Mutations in a minibinder against a Xenophilus protein

The target is a polyhydroxyalkanoic acid system family protein from Xenophilus.

Target sequence: MSEIHIERPHNLGLPRARGVATQWMAQARERWGLQFEHEPAAAAATTSADGQEPEDRIRFGGMGAEGTVQVGATRFVVHLSLGGLMAALAPTVEEKMTRKLDALLVQEAAAGG

Starting binder: QPIPLSEKQERFYRFVRNIVIYYLRNGNKERAEFVARFALDDEEDEGLKEALRALLRAVERAA

All structures here are predictions, and every outcome is computed from the modelled interface rather than measured.

1. F38Y/E43Q adds a hydroxyl to a ring in the binder's helix 2 and removes a charge from the following loop. The starting design, which serves as the baseline, has no reliable placement on the target, so neither old residue has known partners. The predicted binding call is weakened relative to the baseline. The mutant cannot be placed reliably either, leaving no contacts to explain the result, and it is dropped.

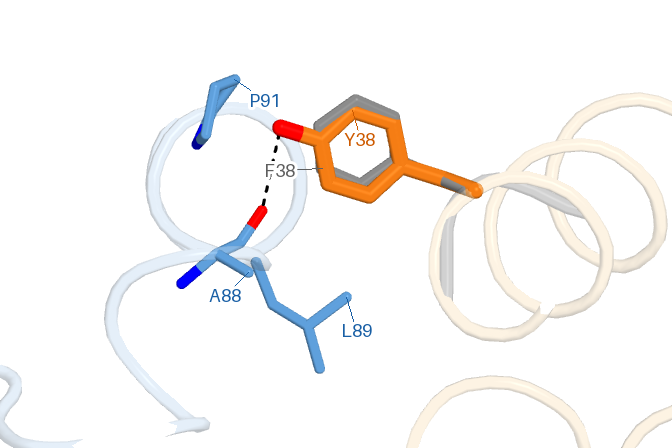
F38Y near target A88, L89 and P91, with the old binder laid onto the new pose, the old side chain gray, the new one orange and target residues blue. In every panel, a dashed line is a polar contact in that particular model; the description keeps to bonds found in a majority of the models.

2. R31M/A39V/K49A changes two positions in binder helix 2 and one in helix 3, again with no trustworthy starting contacts. In this binder, the combination boosts predicted binding and becomes the baseline. The complex now has a defined arrangement: binder M31 rests against target M63 and M86, while binder V39 meets target L89 and makes a backbone hydrogen bond to target K96. Binder A49 has no consistent partner. Trading a charged arginine for a flexible nonpolar chain beside two methionines plausibly helps, although the three mutations share the credit.

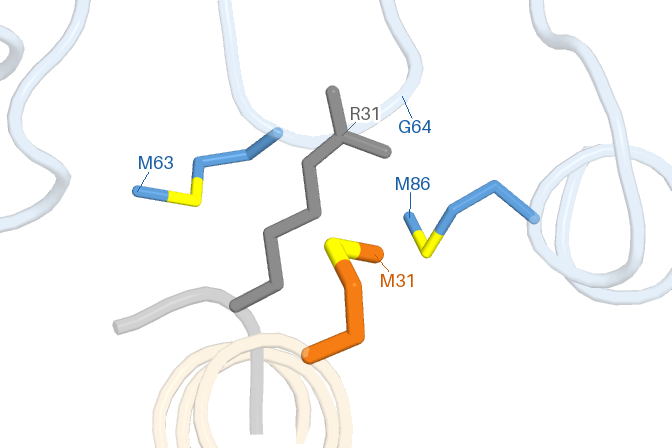
R31M with target M63, G64 and M86.

3. E30R/F34L/E43K alters binder E30, which lies against target M63; binder F34, which contacts target W32, M63 and M86; and binder E43, which grazes target K96. With these mutations introduced, modelled affinity falls, and the baseline stays. The binder's placement becomes uncertain. Two charge reversals may be unwelcome at a site bearing target R31 and K96, but their effect cannot be separated from the loss of the ring.

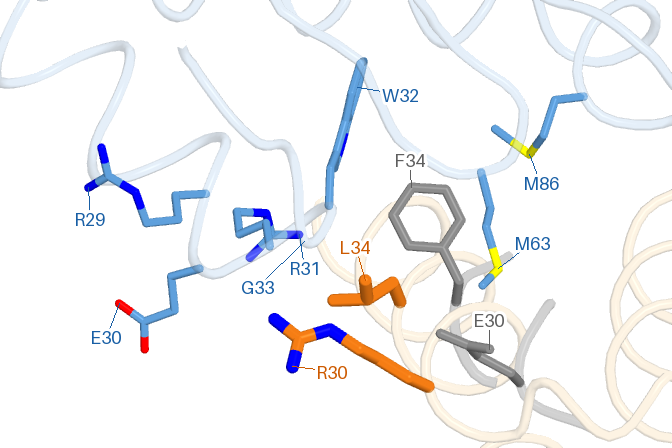
F34L and E30R with target R31, W32, M63 and M86.

4. M31I/F38Y replaces the binder methionine touching target M63 and M86 and the phenylalanine touching target W32, V93 and K96. As I read the prediction, the pair is close to a non-event for binding, and it is not kept. Binder Y38 retains the ring's partners and adds a backbone hydrogen bond to target K96, while binder I31 only brushes target M86. Binder Y23 gains contact with target M86 and hydrogen bonds to the backbone of target L85 and M86. These additions may offset isoleucine's shorter reach.

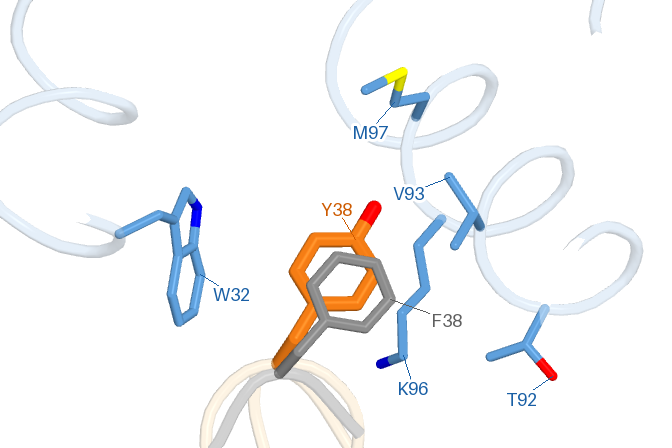
F38Y with target W32, T92, V93, K96 and M97.

5. F12Y/F38W enlarges two binder rings: F12 in helix 1, against target T92, and F38, against target W32, V93 and K96. The pair leaves the design a weaker predicted binder and is discarded. No dependable pose remains. The bulky indole may fit poorly among those target helix residues, though the added hydroxyl could also contribute.

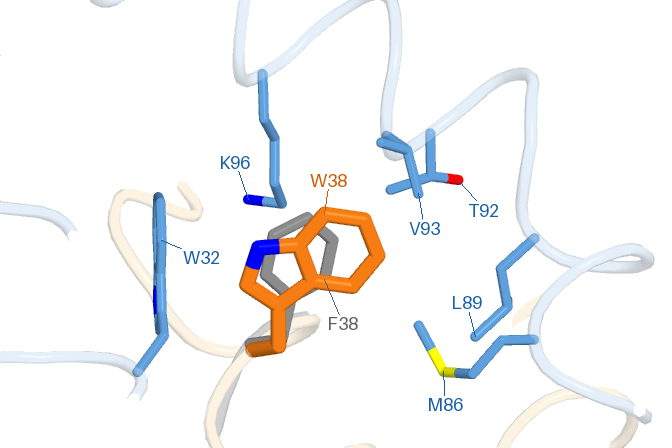
F38W with target W32, M86, L89, T92, V93 and K96.

6. M31T/F34L shrinks two helix 2 residues that share target M63 and M86, with binder F34 also reaching target W32. In the modelled complex, this is an affinity-reducing change, and the baseline stands. Binder T31 has no lasting contact, and binder L34 keeps target W32 and M63, so neither covers target M86. Binder E30 also leaves target M63, while binder F12 picks up target L89. A short, polar threonine is probably a poor match for the methionine patch.

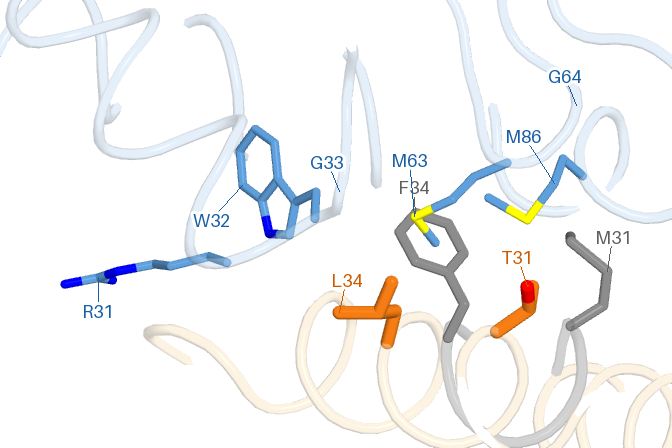
F34L and M31T with target W32, M63, G64 and M86.

7. E30M/V39I changes the binder glutamate beside target M63 and the valine that touches target L89 and bonds to target K96. The computed binding call is essentially unchanged, so neither mutation is retained. Binder M30 still meets target M63, and binder I39 keeps the valine's interactions while reaching target T92. Extra nonpolar surface at these two positions appears tolerated but brings no evident net benefit.

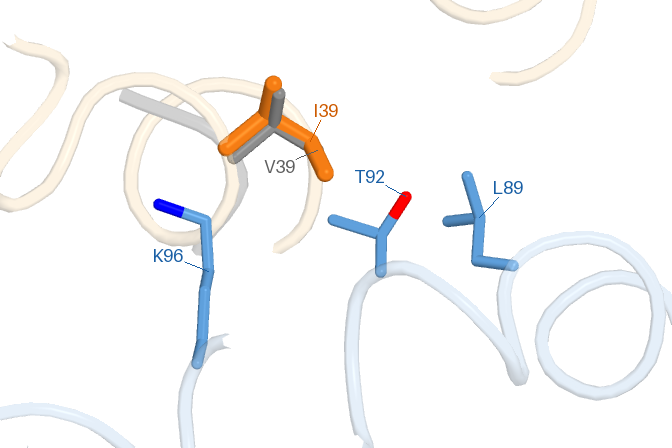
V39I with target L89, T92 and K96.

8. F15M/D41W replaces binder F15, a helix 1 residue against target A88 and L89, and binder D41 in the loop after helix 2. The aspartate forms salt bridges with target R31 and K100, touches target W32 and makes a backbone hydrogen bond to target K96. In this binder, the pair does not appreciably alter predicted binding and is set aside. Binder M15 keeps only target A88. Binder W41 lies against target R31, W32 and K100 with the backbone bond intact, and binder D42 gains a salt bridge with target R99. The new packing and ion pair may compensate for what is lost.

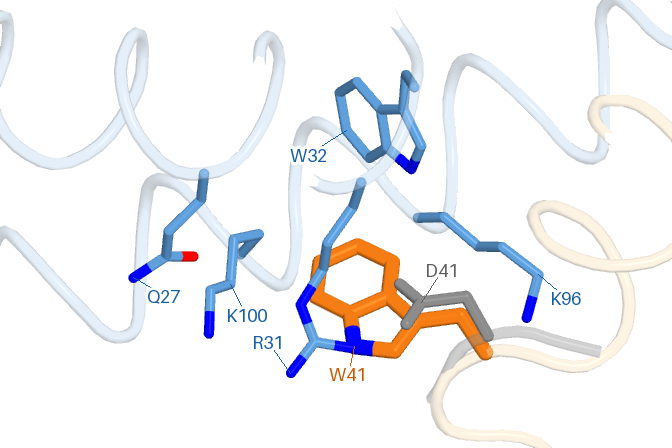
D41W with target Q27, R31, W32, K96 and K100.

9. F15L/F38Y changes the binder ring on target A88 and L89 and the one among target W32, V93 and K96. With the pair introduced, predicted affinity rises sharply, making this the baseline. Binder L15 only skims its two partners. Binder Y38 keeps its packing and adds a backbone hydrogen bond to target K96, and binder R37 settles against target W32. Mutant 4 has the same bond without a gain, so the benefit may depend on keeping binder M31, on the smaller leucine letting the helices settle, or on both.

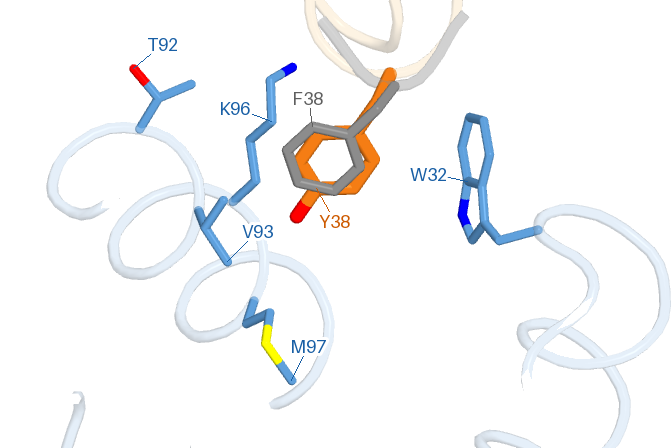
F38Y among target W32, T92, V93, K96 and M97.

10. Y38W/D42L replaces that binder tyrosine, in contact with target W32, V93 and K96, and a loop aspartate that grazes target R99. I read the prediction as a loss for binding, and the baseline is kept. Binder W38 contacts target W32, L80, L82, M86 and V93, and binder L42 meets target K96 and M97. Binder K8 gains a salt bridge with target E95, and binder F12 adds target L89 and K96. However, binder positions 38, 39 and 41 all lose their backbone hydrogen bonds to target K96, which seem to be worth more than the added contacts.

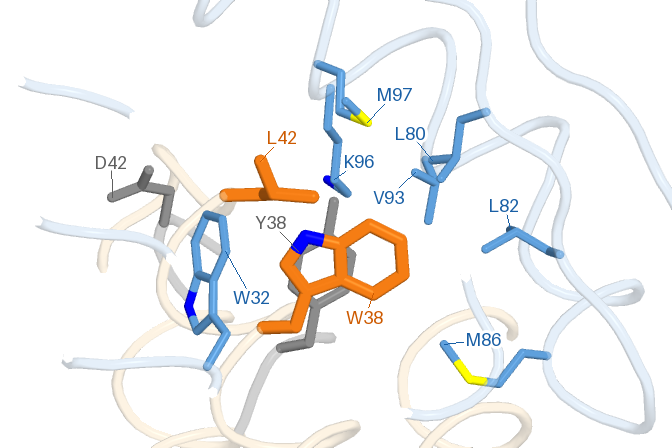
Y38W and D42L with target W32, L80, L82, M86, V93, K96 and M97.

11. F34L/D41Y removes the binder ring on target W32, M63 and M86, along with the aspartate that pairs with target R31, touches target W32 and bonds to target K96. The mutations leave a far weaker binder in the prediction and are dropped. The pose is no longer reliable. Losing the salt bridge may matter, but mutant 8 tolerates tryptophan there, so the trouble may lie in tyrosine itself or in changing two partners of target W32 at once.

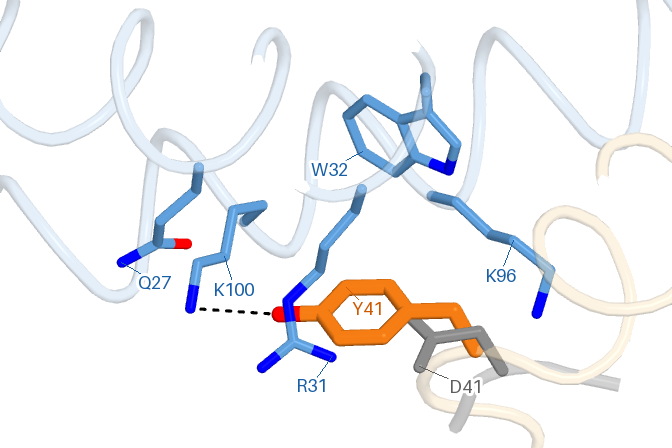
D41Y with target Q27, R31, W32, K96 and K100.

12. Y22H/F34W swaps the rings of binder Y22, in helix 1 against target L85, and binder F34, against target W32, M63 and M86. For the modelled complex, the change is roughly affinity-neutral and is not adopted. Both new rings keep those partners, and binder W34 adds a hydrogen bond to the backbone of target W32. Binder E30 and R37 lose touch with target M63 and W32, respectively, so the larger ring may gain at its neighbors' expense.

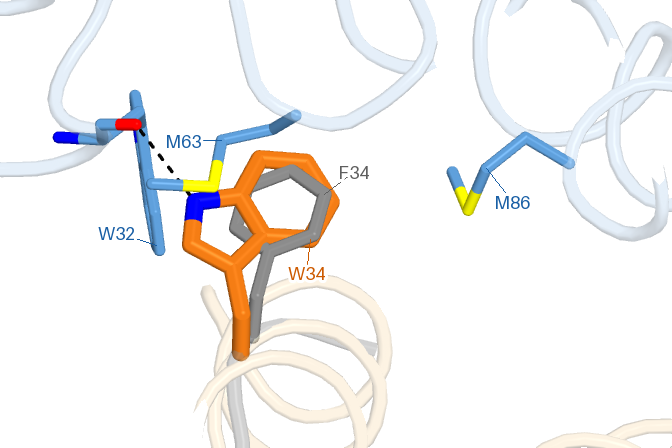
F34W with target W32, M63 and M86.

13. M31E/Y38L changes the binder methionine on target M63 and M86 and the tyrosine on target W32, V93 and K96. The predicted binding call is greatly weakened, and the baseline holds. Binder E31 finds no stable partner, while binder L38 keeps only target W32 and loses the backbone bond to target K96. A carboxylate likely suits the methionine patch poorly, and leucine seems too small to span the ring's site; either could dominate.

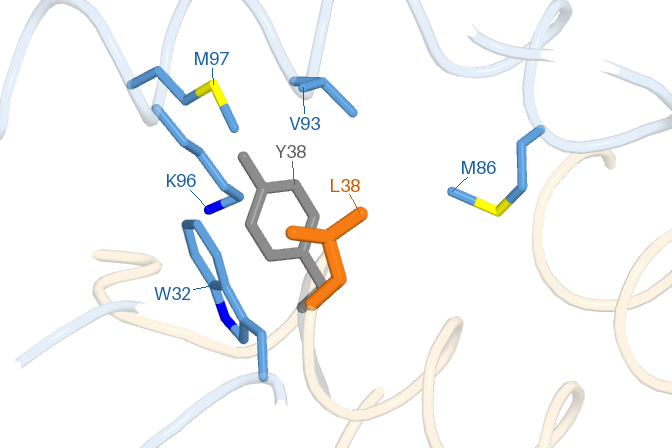
Y38L with target W32, M86, V93, K96 and M97.

14. R37L/V39Y alters binder R37, which leans on target W32, and binder V39, which has a backbone hydrogen bond to target K96. In this binder, the pair severely reduces expected binding and is rejected. With no credible pose, contacts cannot settle the cause. Since isoleucine is tolerated at binder position 39, one possibility is that the much larger tyrosine crowds the target helix.

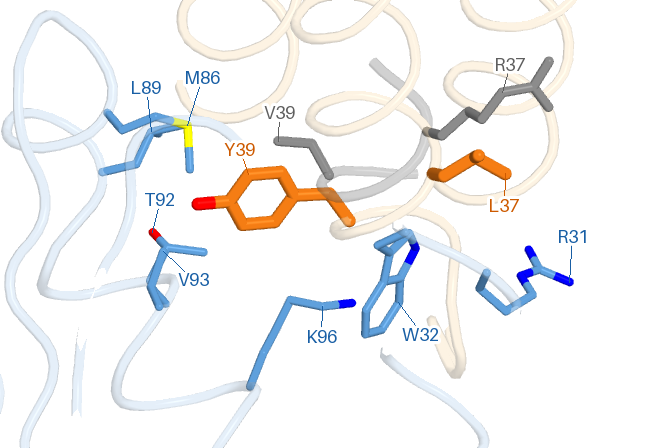
V39Y and R37L with target W32, L89, T92, V93 and K96.

15. F34L/R37A trims two binder residues touching target W32, the phenylalanine also meeting target M63 and M86. With both introduced, computed affinity rises, and the mutant becomes the baseline. Binder L34 keeps target W32 and M63, while binder A37 hardly reaches target W32. Binder V35 now covers target M86, and binder Y38 gains target M63 as binder E30 loses it. Smaller side chains may let helix 2 sit more snugly. F34L also appears in mutants 3, 6 and 11, all predicted losses, which suggests that the accompanying mutations decide how it fares.

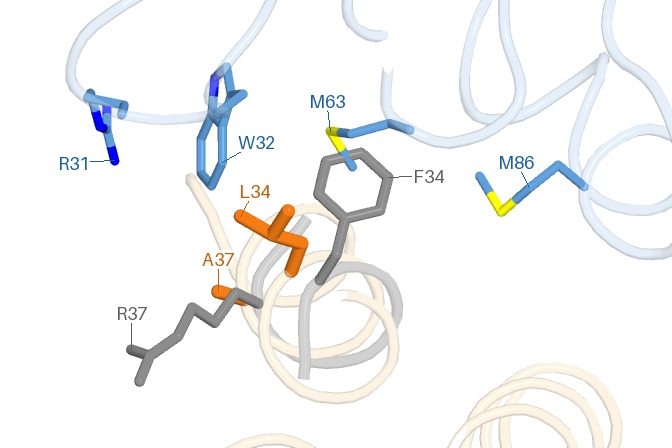
F34L and R37A with target R31, W32, M63 and M86.

16. Y22S/D42G/D45N changes the binder tyrosine on target L85 and two binder loop aspartates: D42, which brushes target R99, and D45, which has no regular partner. To my reading, this is a predicted gain for binding, and all three join the baseline. Binder S22 still touches target L85, which binder Y23 now meets in place of binder I19. Binder V35 leaves target M86, and neither new loop residue holds a target contact. Repacking around target L85, a freer loop or less negative charge might help, but the contacts give no clear answer.

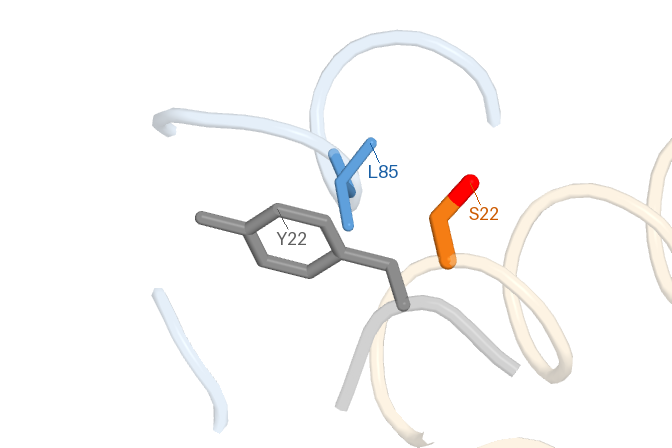
Y22S with target L85.

17. E46P/R53Q replaces two charged residues in binder helix 3, neither in sustained contact with the target. The pair leaves the design about an equally good binder by prediction and is not carried forward. The new residues also stay off the interface, which probably explains the lack of effect.

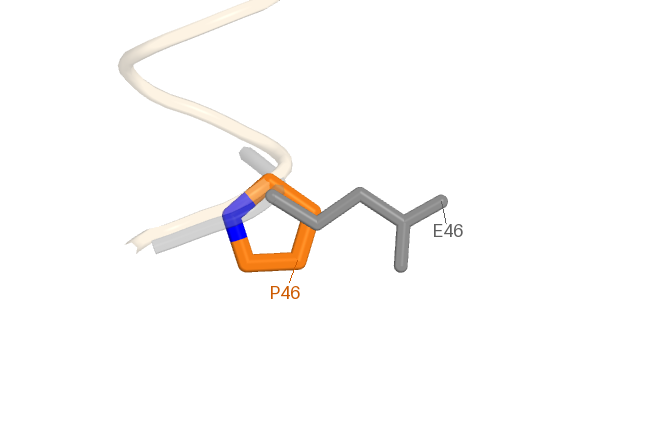
E46P, with no target residue near enough to draw.

18. P2K/E7P/E50R changes the binder's opening loop, helix 1 and helix 3 at positions without steady target partners. In the computed complex, this is an approximately affinity-neutral change, and the baseline remains. None of the replacements engages the target, suggesting that these positions have little influence on the interface.

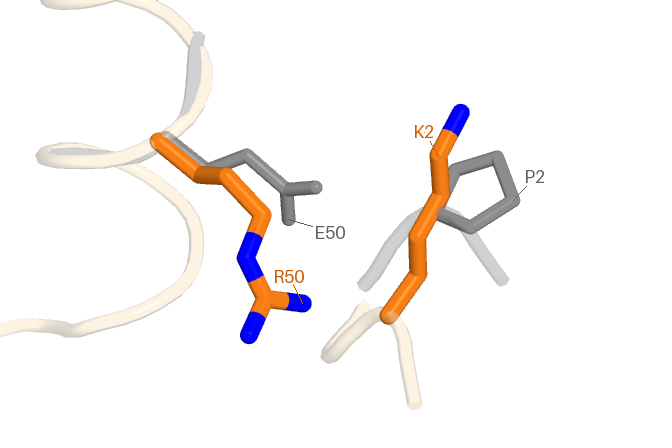
P2K and E50R, with no target residue near enough to draw.

The best design overall is mutant 16, which carries F15L/Y22S/R31M/F34L/R37A/F38Y/A39V/D42G/D45N/K49A. It is predicted to bind far better than the start, and its interface is modelled with confidence.

Final binder: QPIPLSEKQERFYRLVRNIVISYLRNGNKEMAELVAAYVLDGEENEGLAEALRALLRAVERAA

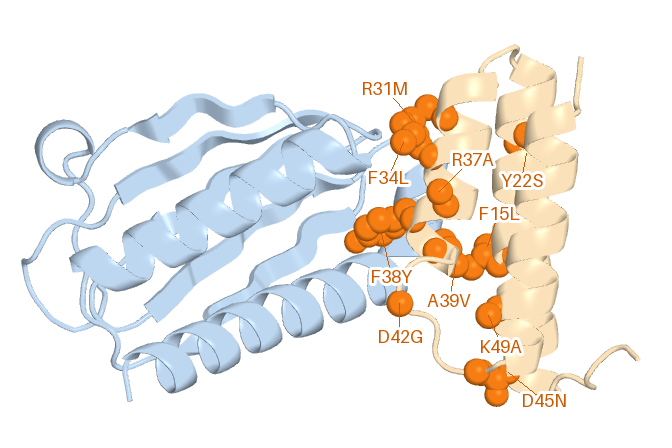
The whole final complex, with the target pale blue, the binder pale orange and side chains that differ from the start as orange spheres.

The predictions favor a binder that lays two helices across the target's largely nonpolar surface. On helix 2, they favor a long, flexible nonpolar chain such as binder M31 against target M63 and M86, and a tyrosine at binder position 38 spanning target W32, M63, V93 and K96. Binder position 34 suits a hydrophobic residue against target W32 and M63, with leucine favored when paired with alanine at 37, and position 39 accepts valine or isoleucine. Backbone hydrogen bonds from binder positions 38, 39 and 41 to target K96 appear worth preserving. Binder D41 adds a salt bridge to target R31, although tryptophan is tolerated there in one combination.

On helix 1, the favored design puts nonpolar binder F12 against target T92 and binder L15 and I19 against target L89, while binder S22 and Y23 meet target L85. The positions tested on helix 3 offer no direct contacts.

The predictions argue against charged or short polar residues at binder position 31, tryptophan or leucine at 38, a large ring at 39, and extra packing that costs the bonds to target K96. Each of these preferences is inferred from mutations made in combination, so it may shift with the surrounding sequence.